# Side-chain swaps in a nanobody designed against a RidA family protein

The target is a RidA family protein from Pseudomonadota.

Target sequence: MYTAQIPIDENGDVVAGGIEAQTRQTLDNLKHTLECANVGMDSVLQVMIYVTDRDYLKTVNQVYAEYFEAPYPNRAALVIAGLAREEMLVELVVYAAVP

Starting nanobody, numbered sequentially along the chain: QVQLVESGGGLVQAGGSLRLSCAVSGRFFSALTMGWFRQAPGKEREFVAGINAIDGRTYVADSAKGRFTISRDNAKNSVYLQMDSLKPEDTALYYCAAVYFLEFEYISDKDEYDYWGQGTQVTVSS

Folding the sequences together gives this model.
Amino acid sequence: MYTAQIPIDENGDVVAGGIEAQTRQTLDNLKHTLECANVGMDSVLQVMIYVTDRDYLKTVNQVYAEYFEAPYPNRAALVIAGLAREEMLVELVVYAAVP
Amino acid sequence: QVQLVESGGGLVQAGGSLRLSCAVSGRFFSALTMGWFRQAPGKEREFVAGINAIDGRTYVADSAKGRFTISRDNAKNSVYLQMDSLKPEDTALYYCAAVYFLEFEYISDKDEYDYWGQGTQVTVSS
Repeated sequence: MYTAQIPIDENGDVVAGGIEAQTRQTLDNLKHTLECANVGMDSVLQVMIYVTDRDYLKTVNQVYAEYFEAPYPNRAALVIAGLAREEMLVELVVYAAVP
Repeated sequence: QVQLVESGGGLVQAGGSLRLSCAVSGRFFSALTMGWFRQAPGKEREFVAGINAIDGRTYVADSAKGRFTISRDNAKNSVYLQMDSLKPEDTALYYCAAVYFLEFEYISDKDEYDYWGQGTQVTVSS
């Protein structure tokens, strides 16, 4: 299963509150998507982390630690010039094992 | 918050061994990349060894390679630095440092670490 997760609420709007709020919303969206596929966060194999500023990585990692337990999925973090919406500070591309 | 307390420092003769310990308090210990740094008087703090949170890979600075080993014990929330074949040049204040998930290619960069202990003194006599 492959999924891209972005920091949008149920109305499709990018959430306010900066990188912490956006990271939390993105991970909540991931959790919901996995639940709809009848799996949990422990099914995640790979996470690609895209941020628009290097200074965001510390906050992203701190929030990320709340959502995963060891053994951790493999991951890479990249600083990019921008995302599809100007307000987006973070995006996750996730690979998960599903039955 | 993450708090770090180093122990195990002391006075040792050249060629001897010491084992430094870092006790880590706070949530999510297994998500912390851990590093050991050292600072001799009048010098800048330098990287000694690190252990990555994600995959457990270690990296040891060239000055300590083959002599020092970093390890972690997740059950005890502790990180260790085994120092063998000690030299007078190893005399320094040794710091434990931590950060969540840091990518391995940055493991030796002191500016990437968010949490620091107060240090433990290692003195190697000739």

All structures and effects described here come from computational prediction, and no binding was measured.

## 1. Ser30Gln, Leu32Phe and Phe101Trp

Together, Ser30Gln, Leu32Phe and Phe101Trp render the binder much less potent in the prediction. In the starting design, the first template, CDR1 residue Ser30 hydrogen-bonds to target Tyr72, Leu32 makes no steady contact, and CDR3 residue Phe101 lies against target Asn61, Tyr64, Ala65, Tyr72 and Arg75. The variant cannot be placed reliably, and no single swap can yet be blamed.

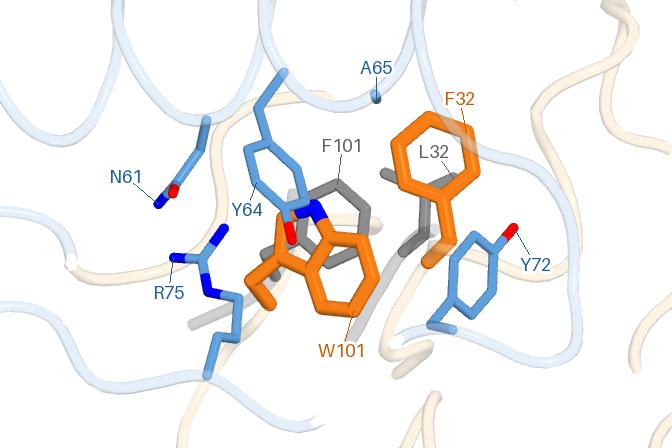
Phe101Trp and Leu32Phe near target Asn61, Tyr64, Ala65, Tyr72 and Arg75, with old side chains gray, new ones orange and target residues blue. Dashes in these pictures mark polar contacts in a single prediction; the discussion ignores those that don't recur across predictions.

## 2. Ser30Gln

If Ser30Gln is introduced alone, the predicted verdict for binding is essentially no change. The longer glutamine gives up the hydrogen bond to Tyr72 and rests against Ala70 in the same target loop, apparently an even trade. The template is unchanged.

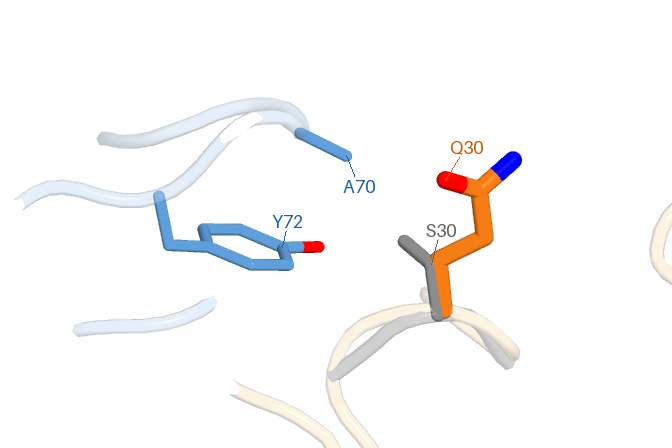
Ser30Gln beside target Ala70 and Tyr72.

## 3. Phe101Trp

Binding after Phe101Trp alone is predicted to be far weaker. Phenylalanine spans the target's helix, loop and strand, whereas the tryptophan variant has no dependable binding position. The larger ring may be hard to accommodate in this template, and the swap is set aside.

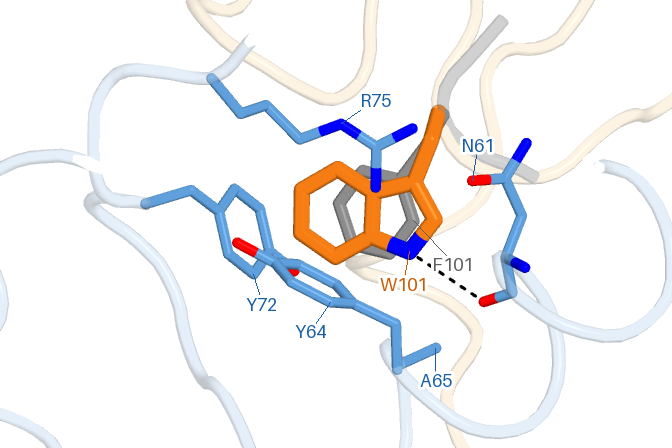
Phe101Trp among target Asn61, Tyr64, Ala65, Tyr72 and Arg75.

## 4. Tyr100Ser

Tyr100Ser, in CDR3, renders the binder less potent in the model. Tyrosine lies along Asn61, Gln62 and Ala65 of the target helix and makes a backbone hydrogen bond to Asn61. Serine leaves the complex uncertain, perhaps because it is too small to cover this surface. Tyr100 stays.

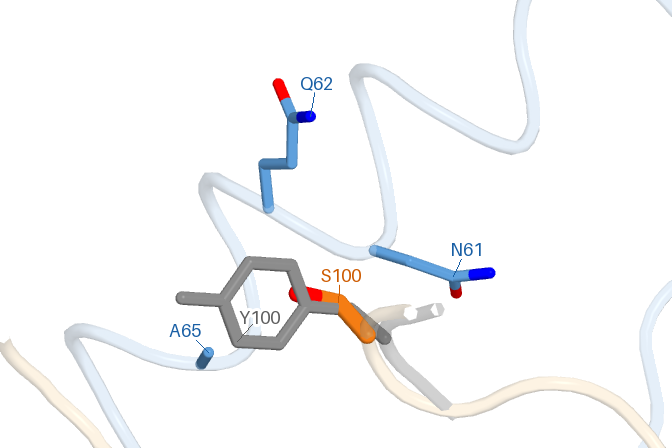
Tyr100Ser beside target Asn61, Gln62 and Ala65.

## 5. Ala31Val

If Ala31Val is introduced in CDR1, the computed verdict is severe impairment. Alanine makes a backbone hydrogen bond to target Tyr72, while the valine variant yields no trustworthy complex. A branched side chain may crowd this close approach, and the template keeps alanine.

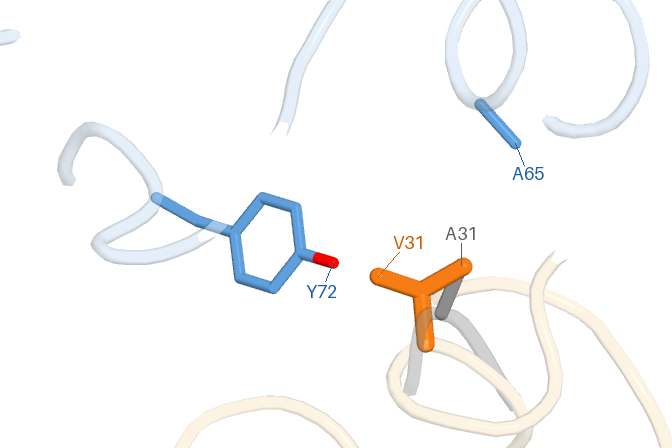
Ala31Val near target Ala65 and Tyr72.

## 6. Ser30Phe

Binding after Ser30Phe is expected to be much weaker. Serine hydrogen-bonds to target Tyr72, and with phenylalanine the binder's placement becomes unreliable. Since glutamine is tolerated without that bond, the rigid, bulky ring is the likelier problem. The swap is dropped.

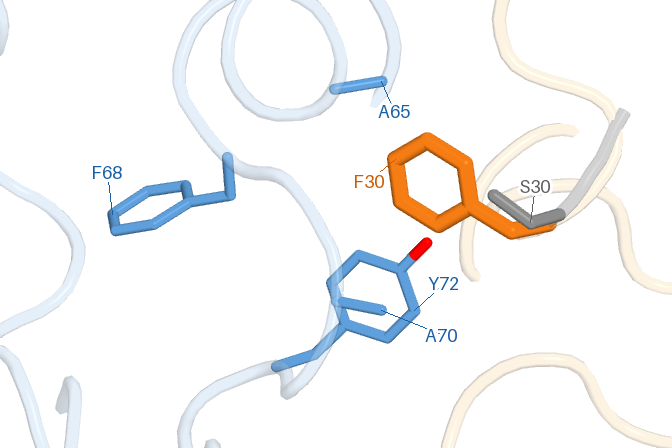
Ser30Phe near target Ala65, Phe68, Ala70 and Tyr72.

## 7. Phe28Thr

Phe28Thr, in CDR1, leaves the binder's predicted potency about the same. Phenylalanine leans on Ala65 and Glu66 of the target helix, while threonine only grazes Ala65. The ring therefore seems to contribute little, and the template stands.

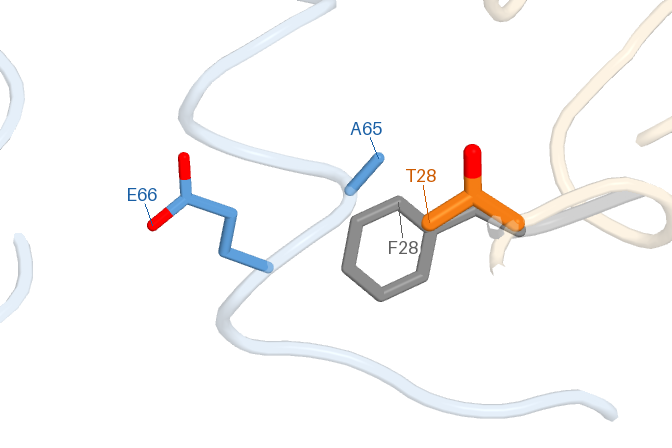
Phe28Thr beside target Ala65 and Glu66.

## 8. Tyr100Leu

If Tyr100Leu is introduced, the modelled verdict is improvement. Leucine retains the backbone hydrogen bond to target Asn61 and the contacts with Asn61 and Gln62, but loses Ala65. The contacts alone do not explain the gain, although a medium-sized aliphatic group may fit the helix more comfortably. This variant becomes the template.

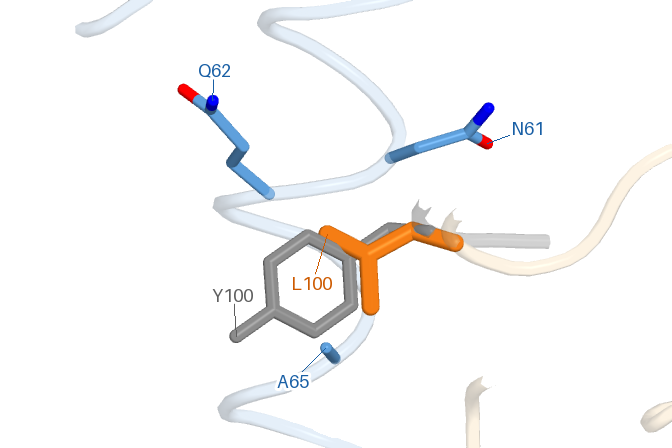
Tyr100Leu beside target Asn61, Gln62 and Ala65.

## 9. Phe101Leu

Binding after Phe101Leu is predicted to be weaker. Leucine still meets target Asn61, Tyr64, Ala65 and Tyr72 but no longer reaches Arg75, and binder Leu100 stops resting against Asn61. An aromatic ring probably fills the site better and offers arginine a flat face. Phe101 is retained.

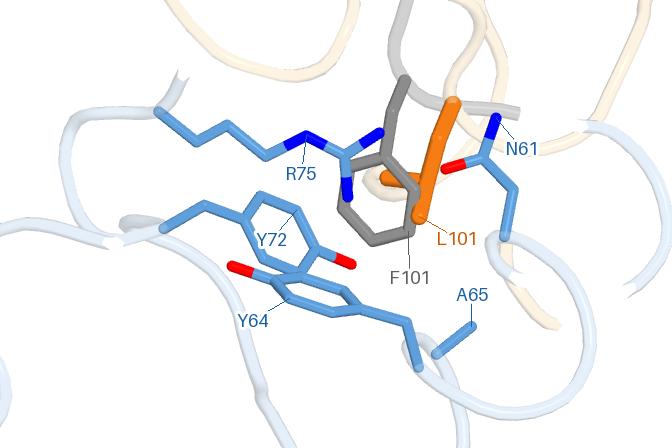
Phe101Leu among target Asn61, Tyr64, Ala65, Tyr72 and Arg75.

## 10. Phe28Trp, Leu100Phe and Glu103His

Phe28Trp, Leu100Phe and Glu103His jointly render the binder far less potent in the prediction. They enlarge side chains facing the target helix and remove the CDR3 acid that forms a salt bridge with target Arg75. No reliable complex emerges, the individual effects cannot be separated, and none is carried forward.

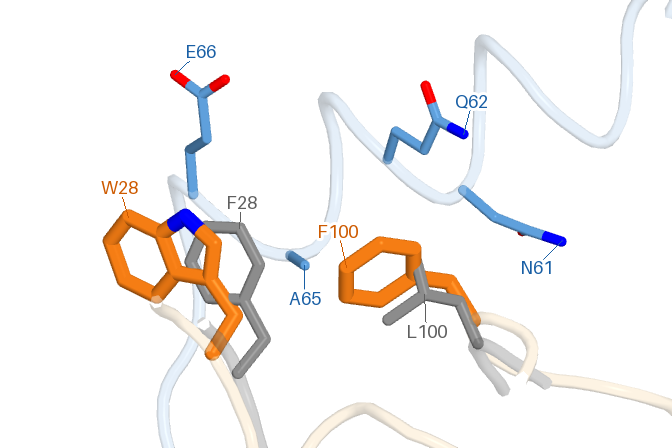
Leu100Phe and Phe28Trp near target Asn61, Gln62, Ala65 and Glu66.

## 11. Ser30Gln with Leu100 in place

If Ser30Gln is introduced into the Leu100 template, the predicted verdict is no appreciable change. Glutamine lies against target Ala70 and Tyr72, but the hydrogen bonds from binder residues 30 and 31 to Tyr72 disappear, as does Phe28's contact with target Glu66. Binder Leu100 gains target Ala65, and binder Tyr106 touches and hydrogen-bonds to target Arg54. These shifts appear to cancel, and the template remains.

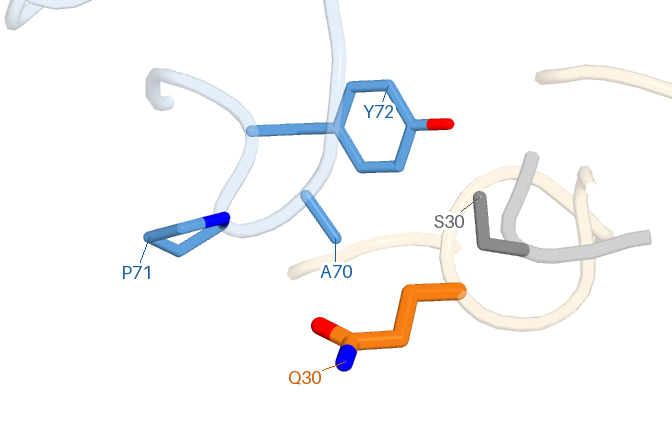
Ser30Gln beside target Ala70, Pro71 and Tyr72.

## 12. Ser30Gln, Phe101Trp and Phe104Trp

Binding after Ser30Gln, Phe101Trp and Phe104Trp is computed to be stronger. Gln30 again rests on target Ala70 and Tyr72, Trp101 keeps the partners of phenylalanine, and CDR3 position 104 makes no steady contact before or after. Binder Arg27 gains a hydrogen bond to the backbone of target Ala65, while Glu103 forms a salt bridge with target Arg54, which binder Tyr106 also touches. Lost are the binder-to-target contacts of Phe28 with Glu66, Ala31's backbone with Tyr72, and Ile54 with Arg75.

The credit cannot be divided, but the contrast with variant 3 suggests that Trp101 depends on its surroundings. All three swaps enter the template.

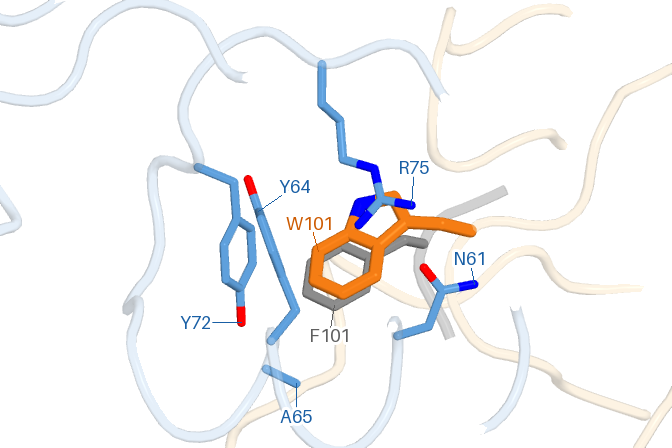
Phe101Trp among target Asn61, Tyr64, Ala65, Tyr72 and Arg75.

## 13. Leu100Phe, Leu102Pro and Glu103Phe

Leu100Phe, Leu102Pro and Glu103Phe, all in CDR3, render the binder much less potent in the model. In the template, Leu100 sits on the target helix, Leu102 brushes target Arg54 and Glu103 pairs with that arginine. The variant's placement is uncertain. Added bulk, a backbone constrained by proline or the missing charge could each contribute, and all three swaps are discarded.

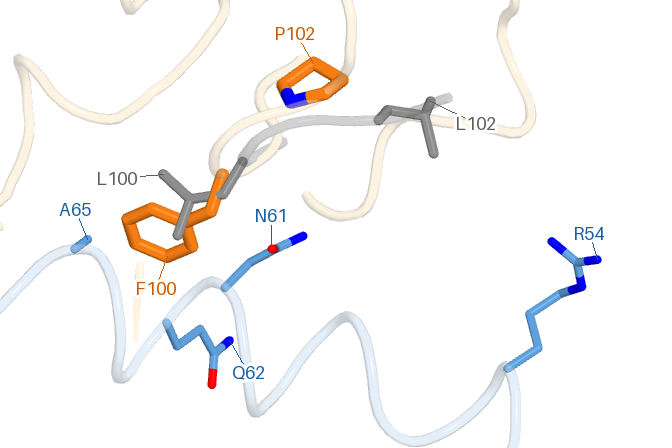
Leu100Phe and Leu102Pro near target Arg54, Asn61, Gln62 and Ala65.

## 14. Glu112Gln

If Glu112Gln is introduced in CDR3, the expected verdict is marked impairment. The neutral amide keeps the backbone hydrogen bond to target Lys58 but loses the salt bridge to target Arg54. Binder Glu103 also loses its bridge to Arg54, and a new hydrogen bond from binder Tyr106 to that arginine does not compensate. The similar size of the two side chains points to charge as the cause. Glu112 stays.

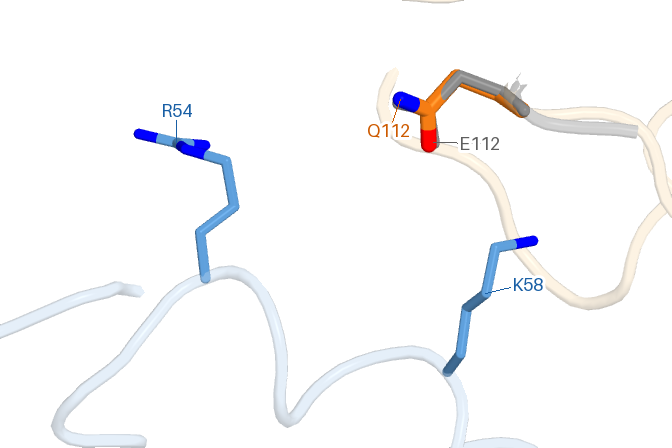
Glu112Gln beside target Arg54 and Lys58.

## 15. Leu100Ser

Binding after Leu100Ser is predicted to be far weaker. Leucine covers target Asn61 and Gln62, whereas serine again gives no dependable complex. As in variant 4, a small polar group seems insufficient against this helix, so leucine is kept.

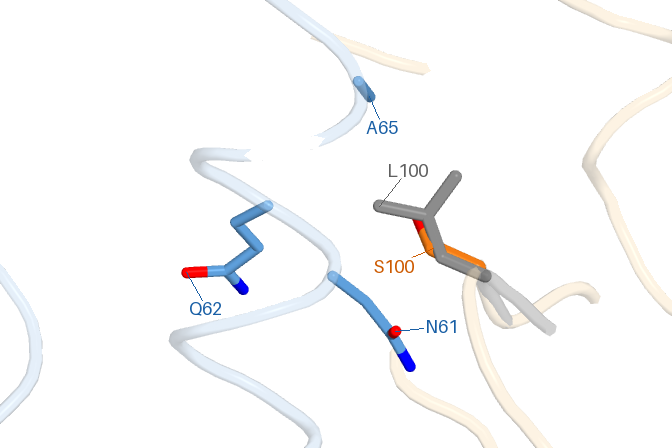
Leu100Ser near target Asn61, Gln62 and Ala65, with the variant laid onto the template's pose.

## 16. Glu112Arg

Glu112Arg renders the binder far less potent in the prediction. The salt bridges from binder Glu112 and Glu103 to target Arg54 both vanish, as does the backbone hydrogen bond to target Lys58, which the new arginine only skims. Repulsion from these basic residues probably adds to the loss of the acid. The template is unchanged.

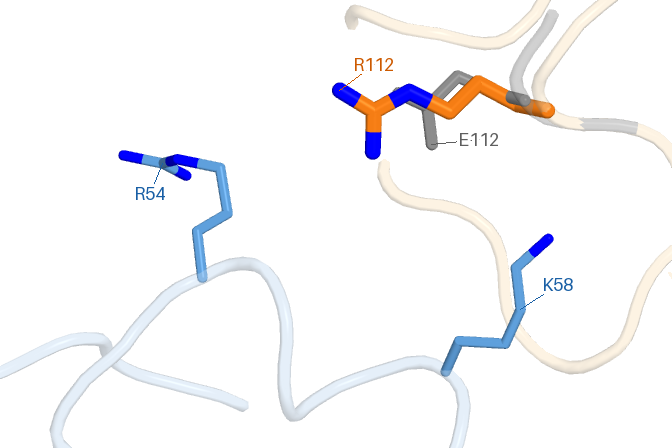
Glu112Arg beside target Arg54 and Lys58.

## 17. Phe28Leu

If Phe28Leu is introduced, the computed verdict is improvement. Phenylalanine rests on target Ala65, while leucine makes only light contact with Ala65 and Tyr72. These contacts do not account for the gain, though they agree with the earlier sign that the ring is dispensable. This variant becomes the template.

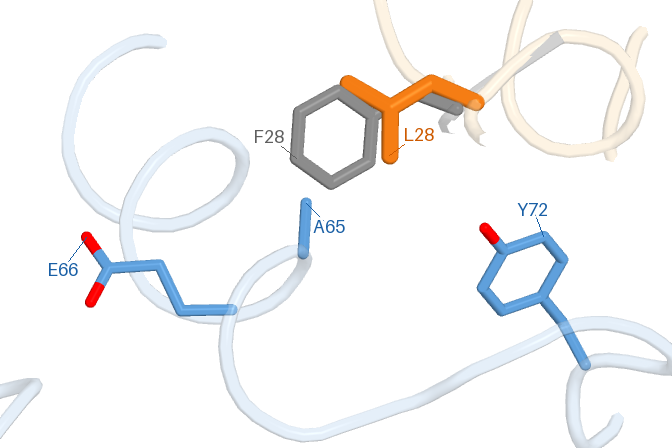
Phe28Leu near target Ala65, Glu66 and Tyr72.

## 18. Trp101Phe

Binding after Trp101Phe is predicted to be weaker. Both rings meet the same target residues. With phenylalanine, binder Ile54 reaches target Tyr72, Leu100 reaches target Ala65 and Tyr106 hydrogen-bonds to target Arg54, but Glu103 loses its salt bridge to Arg54. In this template, tryptophan may hold CDR3 in a shape that supports that bridge, and it is retained.

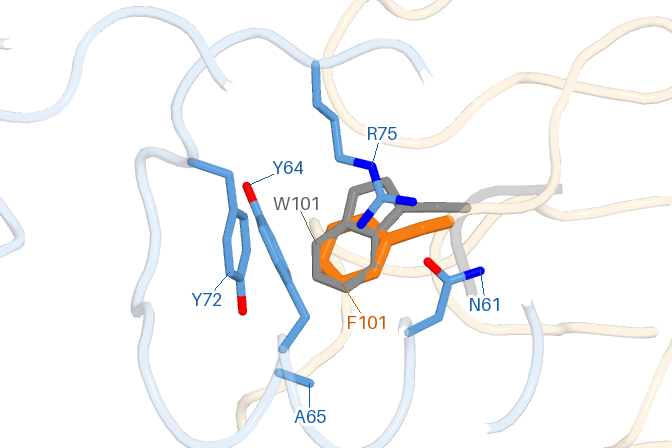
Trp101Phe among target Asn61, Tyr64, Ala65, Tyr72 and Arg75.

## The best design and the target's preferences

Variant 17 is the best overall, carrying Phe28Leu, Ser30Gln, Tyr100Leu, Phe101Trp and Phe104Trp. Its interface is modelled with confidence, and it is predicted to bind far better than the starting design.

Final sequence: QVQLVESGGGLVQAGGSLRLSCAVSGRLFQALTMGWFRQAPGKEREFVAGINAIDGRTYVADSAKGRFTISRDNAKNSVYLQMDSLKPEDTALYYCAAVLWLEWEYISDKDEYDYWGQGTQVTVSS

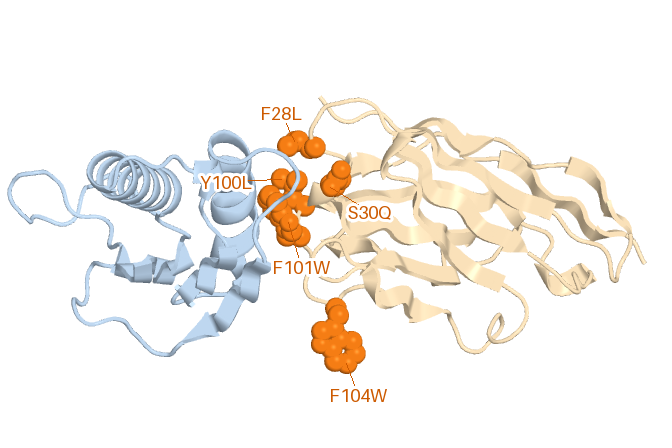
The final complex, with the target pale blue, the binder pale orange and side chains that differ from the start as orange spheres.

The predictions favor an interface carried mainly by CDR3. Binder position 101 needs an aromatic ring against target Asn61, Tyr64, Ala65, Tyr72 and Arg75, with tryptophan preferred in the final setting but poorly tolerated in the starting one. Position 100 does best with leucine along the target helix. The target's basic patch calls for acids: Glu112 and Glu103 pair with Arg54, and Asp114 with Lys58, although only Glu112 is tested alone.

In CDR1, the predictions favor leucine at 28, serine or glutamine at 30 and alanine at 31, while Arg27 hydrogen-bonds to the backbone of target Ala65 and Phe68. They argue against phenylalanine at 30, valine at 31, serine at 100, leucine at 101 and, at 112, any swap that neutralizes or reverses the negative charge.